# A Nanobody on a CoA-Binding Protein: Reading the Interface

What does a binder see when it settles on this protein? Here it sees a patch built mostly from loops. Several prolines give it a greasy, uneven floor, two glutamates supply negative charge, an arginine adds a positive spot, and threonine and exposed backbone offer places for hydrogen bonds. The target is a CoA-binding protein, possibly one domain of a longer chain, and the binder is a nanobody.

Target sequence: MEIQQAITTFLSAPAFAVAGASKNRSKYGNKILRCYLQNGRTAFPINPGCSDVEGHKCYTSISALPEPIESLSIITSPDVTARVVEEAIKSCVRNIWMQPGATHAGAIQRAEDAGLNVISGGPCVLVVLGYQEEA

Starting nanobody: QVQLQESGGGLVQAGGSLRLSCAASGNISSIETVGWYRQAPGKEREFVAGIVDDRTHLADSVKGRFTISRDNAKNTVYLQMNSLKPEDTAVYYCAARLGYDTDPYWGQGTQVTVSS

Folding the sequences together gives this model.
């Protein structure tokens, strides 16, 4: 799938989840959540170590999410990414966006073999949606 | 304000069927997503089935046995549960997100008990 088509498909979902969300506003896991919110998109943070992020309930896992989520942003270390992708394959997730630094080659292969739409290798949702820090 | 009300739970023998309903009322413009979840005693709540736009999703444990549908004229979502097993015993909850709301609305839950 061409990268622009993959991005368009990913962003067509009615809601998003952010694996690796963070309470720390200087971290990309926080900025990505805020990016979705400032663009009028519904997004759910996932981090088993947090109870809330930016005033939104934070969920422990994909299976704990309060609605079926088809598009998942991943901003975790590569080893965690591999575990998150295995969970995603068993869920409603159909689109995965691995942010720079979260890439895991084996996880990409696993997701693609399972038929998921995978964005990796450089594209950043902050750039695509025009994230603004002051927003 | 929006309210979700589950109904259709009850006691049924293994192999039987139940149809759960989740009716939405209040000031509703449209249902964006809806899901059914269940929680058995001593377990975490788990996803069962959902609708996102026109796409349906089923958890692996219920594929081939459960179906999900909705009637937009009645703002109601149905979970048809066939070939029920004792392992399906749980409180079943519906949850729906409407419009730009970031938090879902949850129903009160309805008990499903499957006896062997």

Residues are numbered straight along each chain shown, not by an antibody scheme. Structures and binding effects alike are computed; however plausible, none has been measured.

In the starting model, the binder's R55 pairs with the target's E70 and its R97 with E67. V52, F47 and H57 cover the ground around P68, while P104 and W106 rest against P66. This is our first reference. Each design changes the current reference, and only a design predicted to bind better replaces it.

## The loop at S12 and P14, and the acid at E70

Should we expect V34W + D53R to leave binding to the target intact, or change it? V34, in CDR1, only grazes the target's P68, and D53, in CDR2, only grazes P14. The prediction is a change for the better, and a large one, so this design becomes the reference. W34 still just brushes P68, but R53 now lies against P14 and hydrogen-bonds to the backbone of S12. A likely reason is that arginine's longer side chain reaches what aspartate could not, though the two changes were not separated.

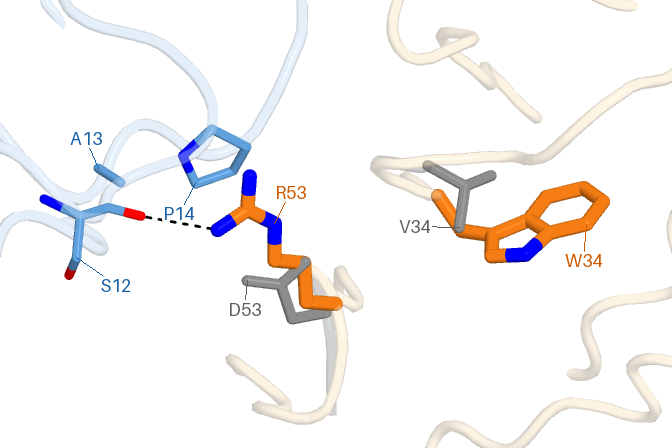
V34W + D53R in close-up, with the old side chains gray, the new ones orange and the target's S12, A13 and P14 blue. Throughout, dashed lines are the polar contacts of just the one model drawn; the discussion ignores those that don't recur across predictions.

Does R55A + H57Y help or hurt? Both residues are in CDR2. R55 forms a salt bridge with E70, close to the like-charged R94, and H57 hydrogen-bonds to E70 while also touching C92. The design is predicted to hurt, badly, and the reference stands. The model offers no trustworthy placement, so there are no new contacts to read. Alanine cannot pair with E70's charge, which may be part of the loss.

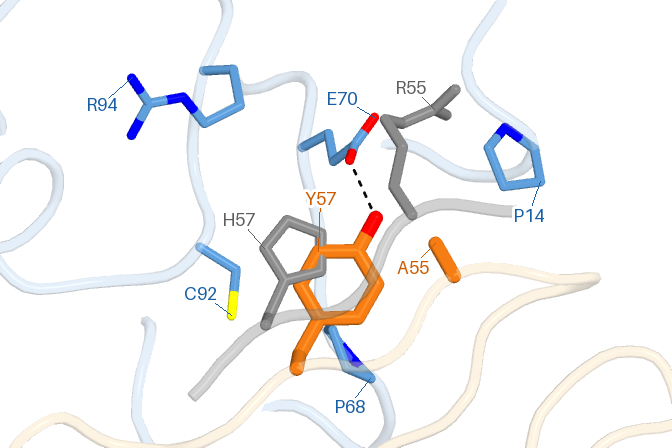
R55A + H57Y in close-up, with the target's P14, P68, E70, C92 and R94.

## The edge at P66, E67 and T42

Does the T33R + P104W variant show enhanced affinity over the reference? T33, in CDR1, sits against E67, and P104, in CDR3, against P66. No: predicted affinity is much diminished. Again the binder has no reliable pose. A positive residue near E67 sounds attractive, so charge does not explain the result; two much bulkier side chains may simply crowd this edge.

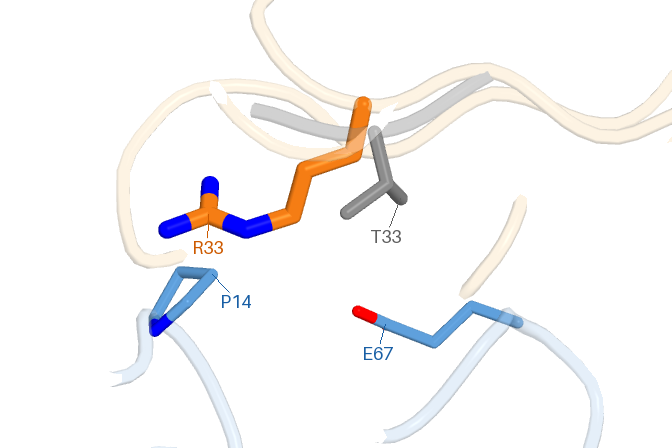
T33R in close-up, laid onto the earlier design's pose, with the target's P14 and E67.

Stay in CDR3. Should we expect R97K + D101Q to leave binding intact, or change it? R97 does several jobs: a salt bridge with E67, a hydrogen bond to T42 and another to the backbone of P14. D101 merely skims T42. The predicted change is for the worse, and large. K97 keeps the bond to P14's backbone but loses E67 and T42, Q101 grazes N39 and R41, and the whole binder shifts. Lysine has the same charge as arginine, so charge alone evidently does not secure this spot in the model.

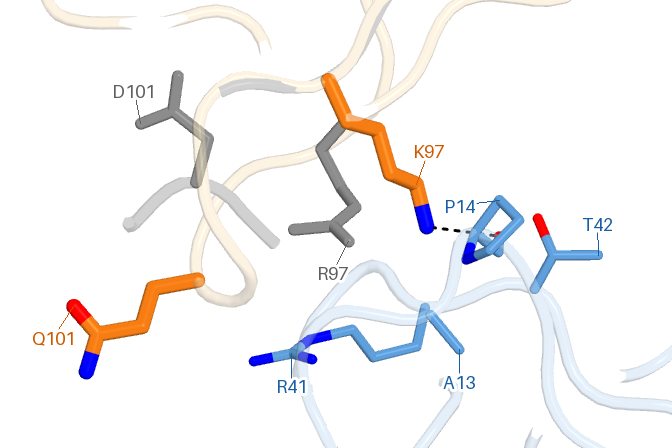
R97K + D101Q in close-up, the old binder laid onto the new pose, with the target's A13, P14, R41 and T42.

## The CDR2 floor around P68 and E70

Does V52I + R55G help or hurt? V52 lies across P14, P68 and E70, next to the R55–E70 salt bridge. The computed answer is that it hurts, by a wide margin, and no dependable pose emerges. Glycine has no side chain with which to answer E70, a plausible cause, though V52I came along with it.

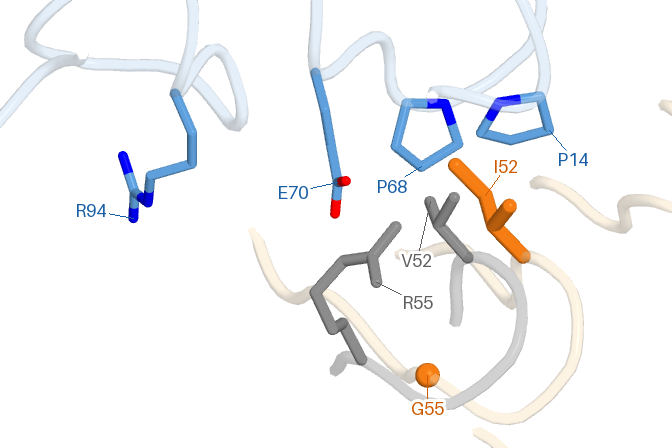
V52I + R55G in close-up, with the target's P14, P68, E70 and R94.

Now keep R55. Does the V52I + H57Y variant show enhanced affinity over the reference? The old V52 covers P14, P68 and E70; the old H57 bonds to E70 and touches C92. No, it is predicted to be diminished, plainly but not drastically. I52 still covers P14 and P68 but leaves E70, while Y57 keeps the hydrogen bond to E70, stays by C92 and adds P68. So much survives that the contacts don't really account for the drop.

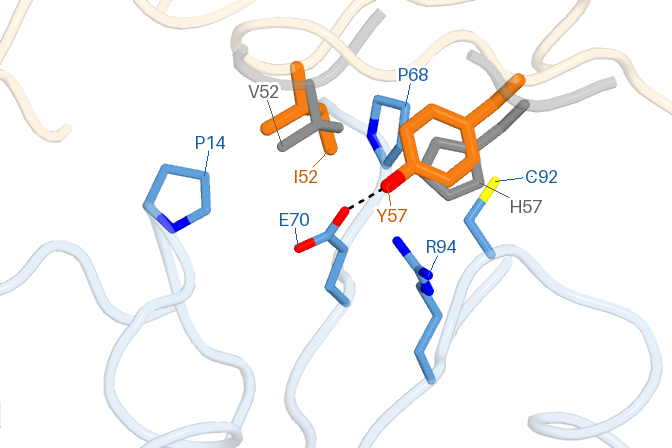
V52I + H57Y in close-up, with the target's P14, P68, E70, C92 and R94.

Could an aromatic ring stand in for R55? Should we expect R55Y + G99S to leave binding intact, or change it? R55 holds its salt bridge with E70, and G99, in CDR3, just meets T42. Change it, the prediction says, and much for the worse, with no credible pose. Tyrosine is neutral, so the charge pairing with E70 is lost; that may matter, though G99S could contribute.

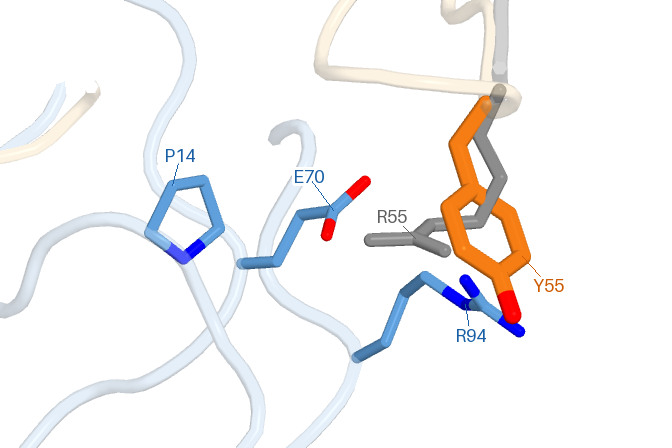
R55Y in close-up, laid onto the earlier design's pose, with the target's P14, E70 and R94.

Does V52T + H57Y + P104S help or hurt? The old residues cover P14, P68 and E70 (V52), E70 and C92 (H57), and P66 (P104). It is predicted to hurt severely, and the model cannot place the binder with confidence. Threonine and serine are more polar than the residues they replace, a poorer match for prolines, but three changes at once leave the blame unassigned.

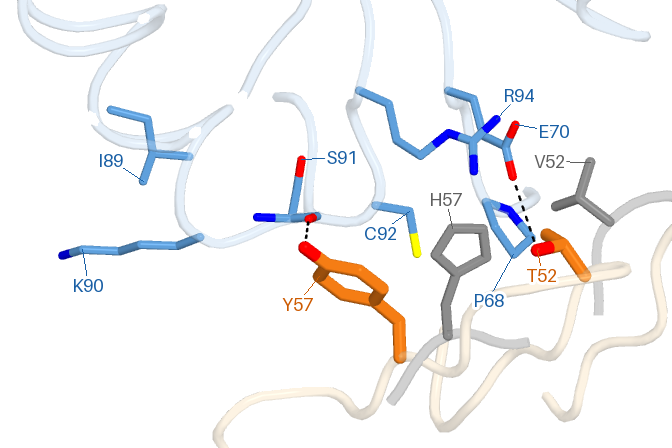
V52T + H57Y in close-up, with the target's P68, E70, I89, K90, S91, C92 and R94.

Does the T33A + G50N + V52I variant show enhanced affinity over the reference? T33 rests on E67, G50 brushes P68, and V52 spans P14, P68 and E70. No, the prediction is for greatly diminished affinity, once more without a clear pose. Asparagine puts a side chain where glycine had none, which may be hard to fit, but nothing here isolates it.

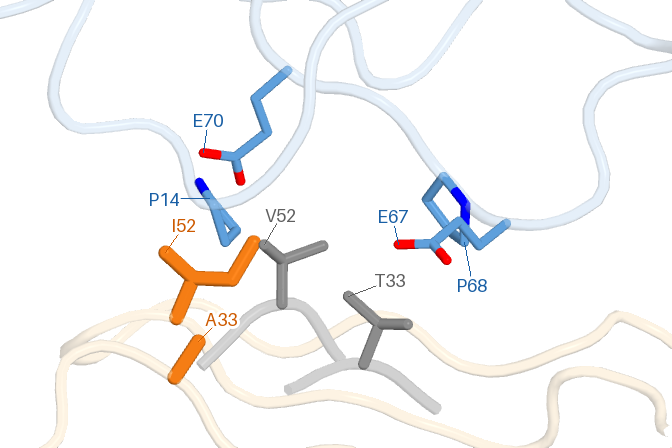
T33A + V52I in close-up, with the target's P14, E67, P68 and E70.

## The CDR3 side, facing F44 and E67

Should we expect Y100R + P104R to leave binding intact, or change it? Y100 has no lasting contact with the target, and P104 lies against P66. Change it, for the better, and the predicted gain is large: this is the new reference. R104 still covers P66, reaches F44 and forms a salt bridge with E67, while R100 only grazes T42. Some contacts elsewhere are lost, including W106 on P66. Opposite charges at R104 and E67 are the likeliest reason, but the two changes came together.

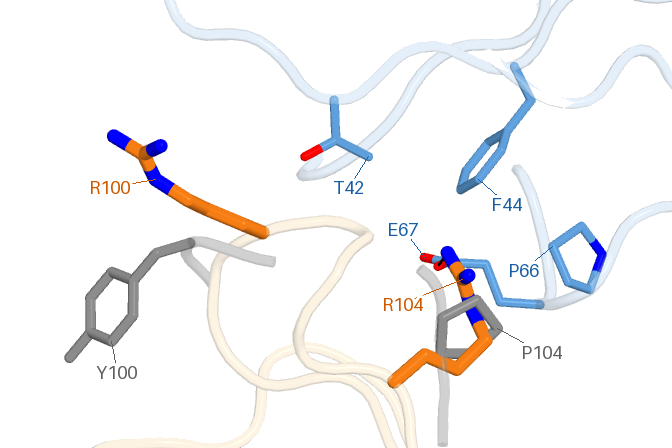
Y100R + P104R in close-up, with the target's T42, F44, P66 and E67.

## CDR2 and the CDR3 turn, read together

With that reference, does H57Y + G99P help or hurt? H57 hydrogen-bonds to E70 and touches C92 and R94; G99 still skims T42. It is predicted to hurt, strongly. Yet Y57 keeps its bond to E70 and adds P68, P99 skims T42 as before, and R97 regains T42. Against that, F47 leaves C92 and V52 leaves E70. These modest losses do not explain so large a fall.

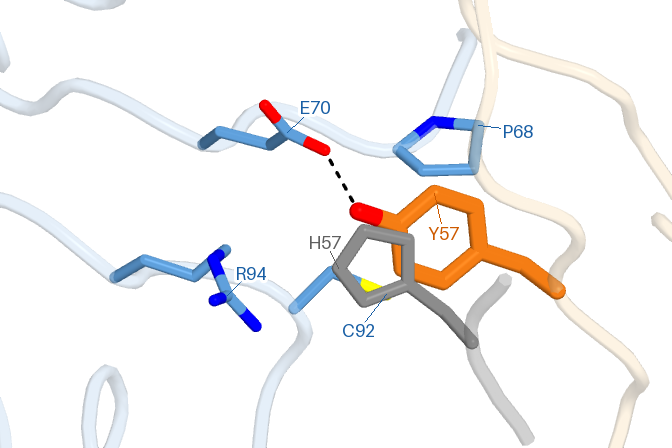
H57Y in close-up, with the target's P68, E70, C92 and R94.

What if V52 changes as well? Does the V52I + H57Y + G99P variant show enhanced affinity over the reference? V52 covers P14, P68 and E70, and the other two start as before. No, affinity is predicted to be diminished, though less severely than without V52I. I52 trades E70 for E67, Y57 keeps the bond to E70, and R97 again gains T42. Isoleucine's slightly larger greasy surface may recover part of the loss.

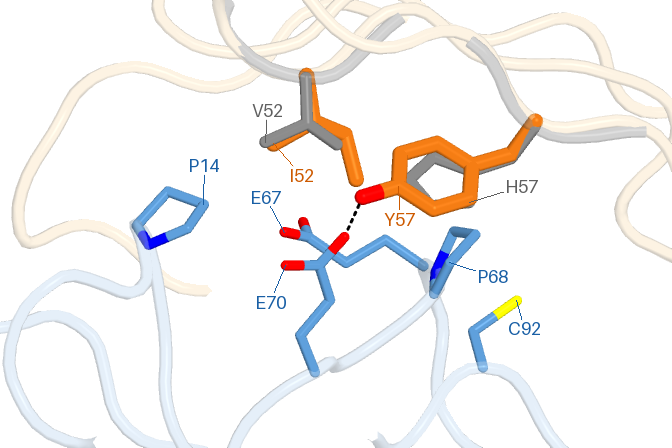
V52I + H57Y in close-up, the old binder laid onto the new pose, with the target's P14, E67, P68, E70 and C92.

Should we expect T33A + H57Y to leave binding intact, or change it? T33 now only skims E67, and H57 holds E70. The predicted change is for the worse, and large. A33 skims E67 too, and Y57 keeps E70, but the binder shifts: R55 takes up hydrogen bonds to S12 as R53 gives up its own. The contacts offer no clear reason.

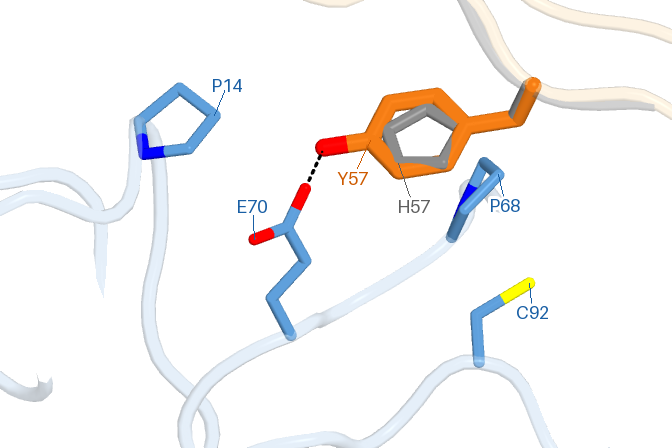
H57Y in close-up, the old binder laid onto the new pose, with the target's P14, P68, E70 and C92.

Does T33A + V52I help or hurt? T33 grazes E67, and V52 spans P14, P68 and E70. The prediction is that it hurts a great deal. I52 meets E67 instead of E70, R55 bonds to S12, and the binder moves again, costing R53 its bond to S12's backbone and F47 its place by C92. Those losses may contribute, but they are offset in part by the gains.

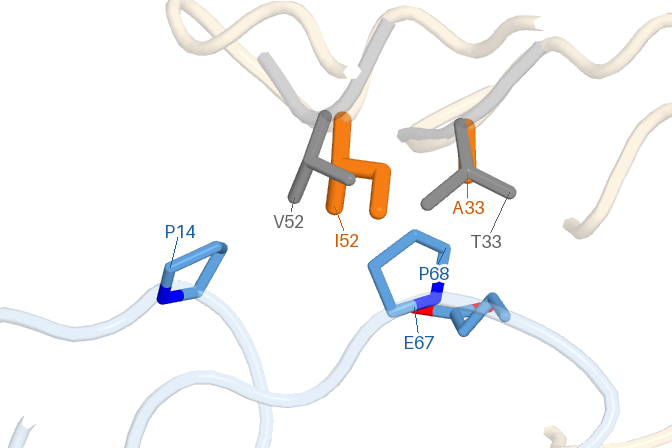
T33A + V52I in close-up, the old binder laid onto the new pose, with the target's P14, E67 and P68.

Does the R55N + G99T + D101T variant show enhanced affinity over the reference? R55 pairs with E70, while G99 and D101 have only light contact around T42. No, it is predicted to be far weaker. N55 hydrogen-bonds to both E70 and R94, and T101 bonds to T42 through its own backbone, yet F47 loses C92. Neutral asparagine cannot replace a salt bridge, a possible reason among three joined changes.

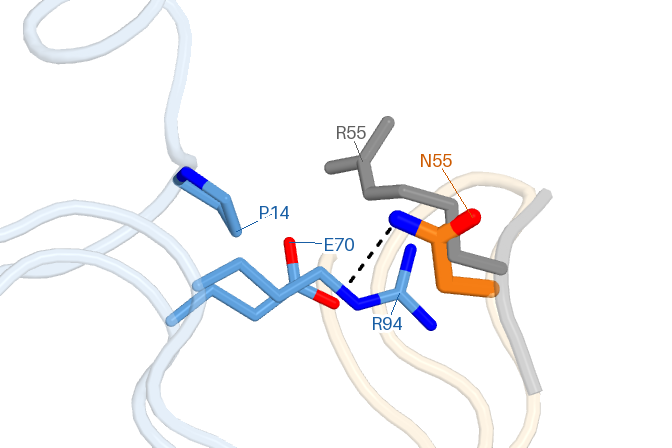
R55N in close-up, with the target's P14, E70 and R94.

Return to T33A + V52I and add a proline. Should we expect T33A + V52I + G99P to leave binding intact, or change it? The old T33 and G99 graze E67 and T42, and V52 covers P14, P68 and E70. Change it, for the better, by a plain predicted margin; the reference moves here. I52 covers P14, E67 and P68, and R97 gains T42, although H57 gives up its bond to E70. Since the same pair without G99P fares far worse, proline appears decisive in this setting, perhaps by stiffening the CDR3 turn.

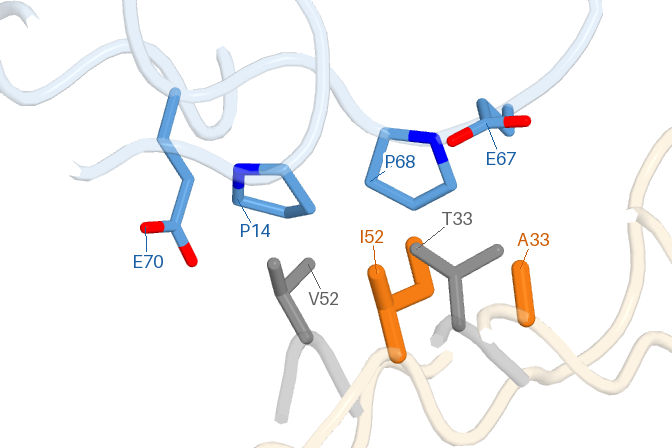
T33A + V52I in close-up, with the target's P14, E67, P68 and E70.

Does H57Y + R97N + R100Q help or hurt? H57 now touches only P68. R97 pairs with E67 and bonds to T42, and R100 sits by G40, its backbone bonded to T42. Neither, by prediction: binding is about the same, and the reference stays. Y57 regains E70 and C92, N97 turns to P14, and Q100 finds no steady partner. Tyrosine's new contacts may offset the lost charge pair.

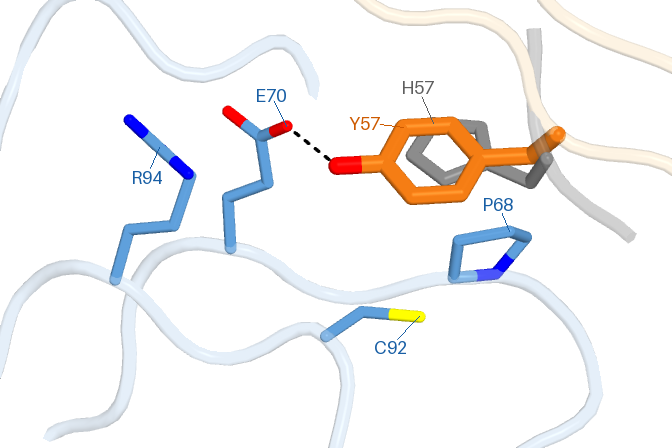
H57Y in close-up, with the target's P68, E70, C92 and R94.

Does the T56L + H57Y variant show enhanced affinity over the reference? T56 has no settled contact, and H57 leans on P68. No, it is predicted to be comparable. L56 remains idle, while Y57 adds a hydrogen bond to E70. Elsewhere R55 gains S12 as R53 loses it, and I52 leaves P68, so gains and losses may roughly cancel.

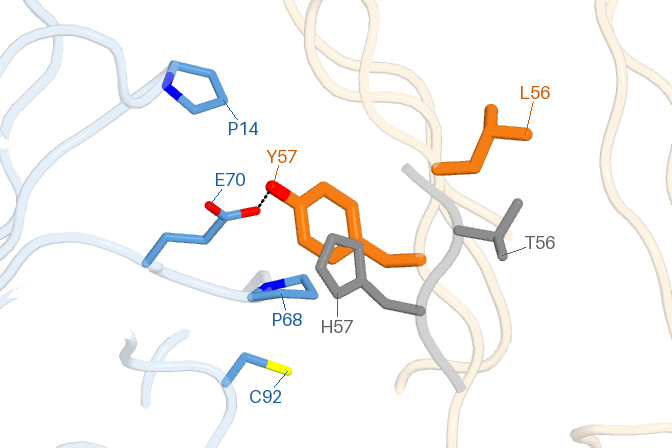
T56L + H57Y in close-up, with the target's P14, P68, E70 and C92.

The overall best is therefore the T33A + V52I + G99P design, which also carries V34W, D53R, Y100R and P104R. It is predicted to bind far better than the starting nanobody.

Best design: QVQLQESGGGLVQAGGSLRLSCAASGNISSIEAWGWYRQAPGKEREFVAGIIRDRTHLADSVKGRFTISRDNAKNTVYLQMNSLKPEDTAVYYCAARLPRDTDRYWGQGTQVTVSS

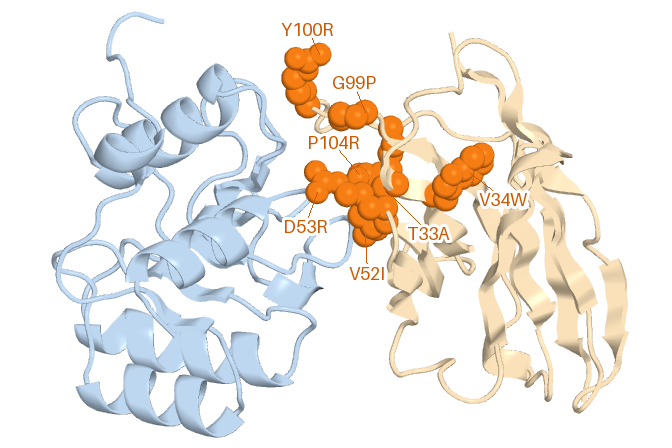
The whole final complex, target pale blue and binder pale orange, with the side chains that differ from the start as orange spheres.

## What this surface wants from a binder

What do the predictions favor? First, positive charge facing the two glutamates. At position 55, arginine pairs with E70, and every design replacing it, with alanine, glycine, tyrosine or asparagine, falls far behind, though always with other changes alongside. At 104, arginine reaches E67 and P66; the designs with tryptophan or serine there do poorly, again in company. R97 also serves E67 and T42, but its case is less firm: the design with lysine fails, while one with asparagine holds level.

Second, reach toward the S12 and P14 loop, which R53 supplies in the best design. Third, a greasy side chain at 52 to cover P14 and P68. Isoleucine works there alongside A33 and P99, but not in every combination, and the one design with threonine does badly.

What should be avoided? Chiefly, giving up the charge at 55, and judging a change apart from its setting. H57Y accompanies losses against the earlier references and level results against the latest, even though tyrosine can keep E70. P99 helps beside A33 and I52, yet not beside Y57. On this surface, the predictions favor keeping the charged anchors and testing the smaller CDR changes together.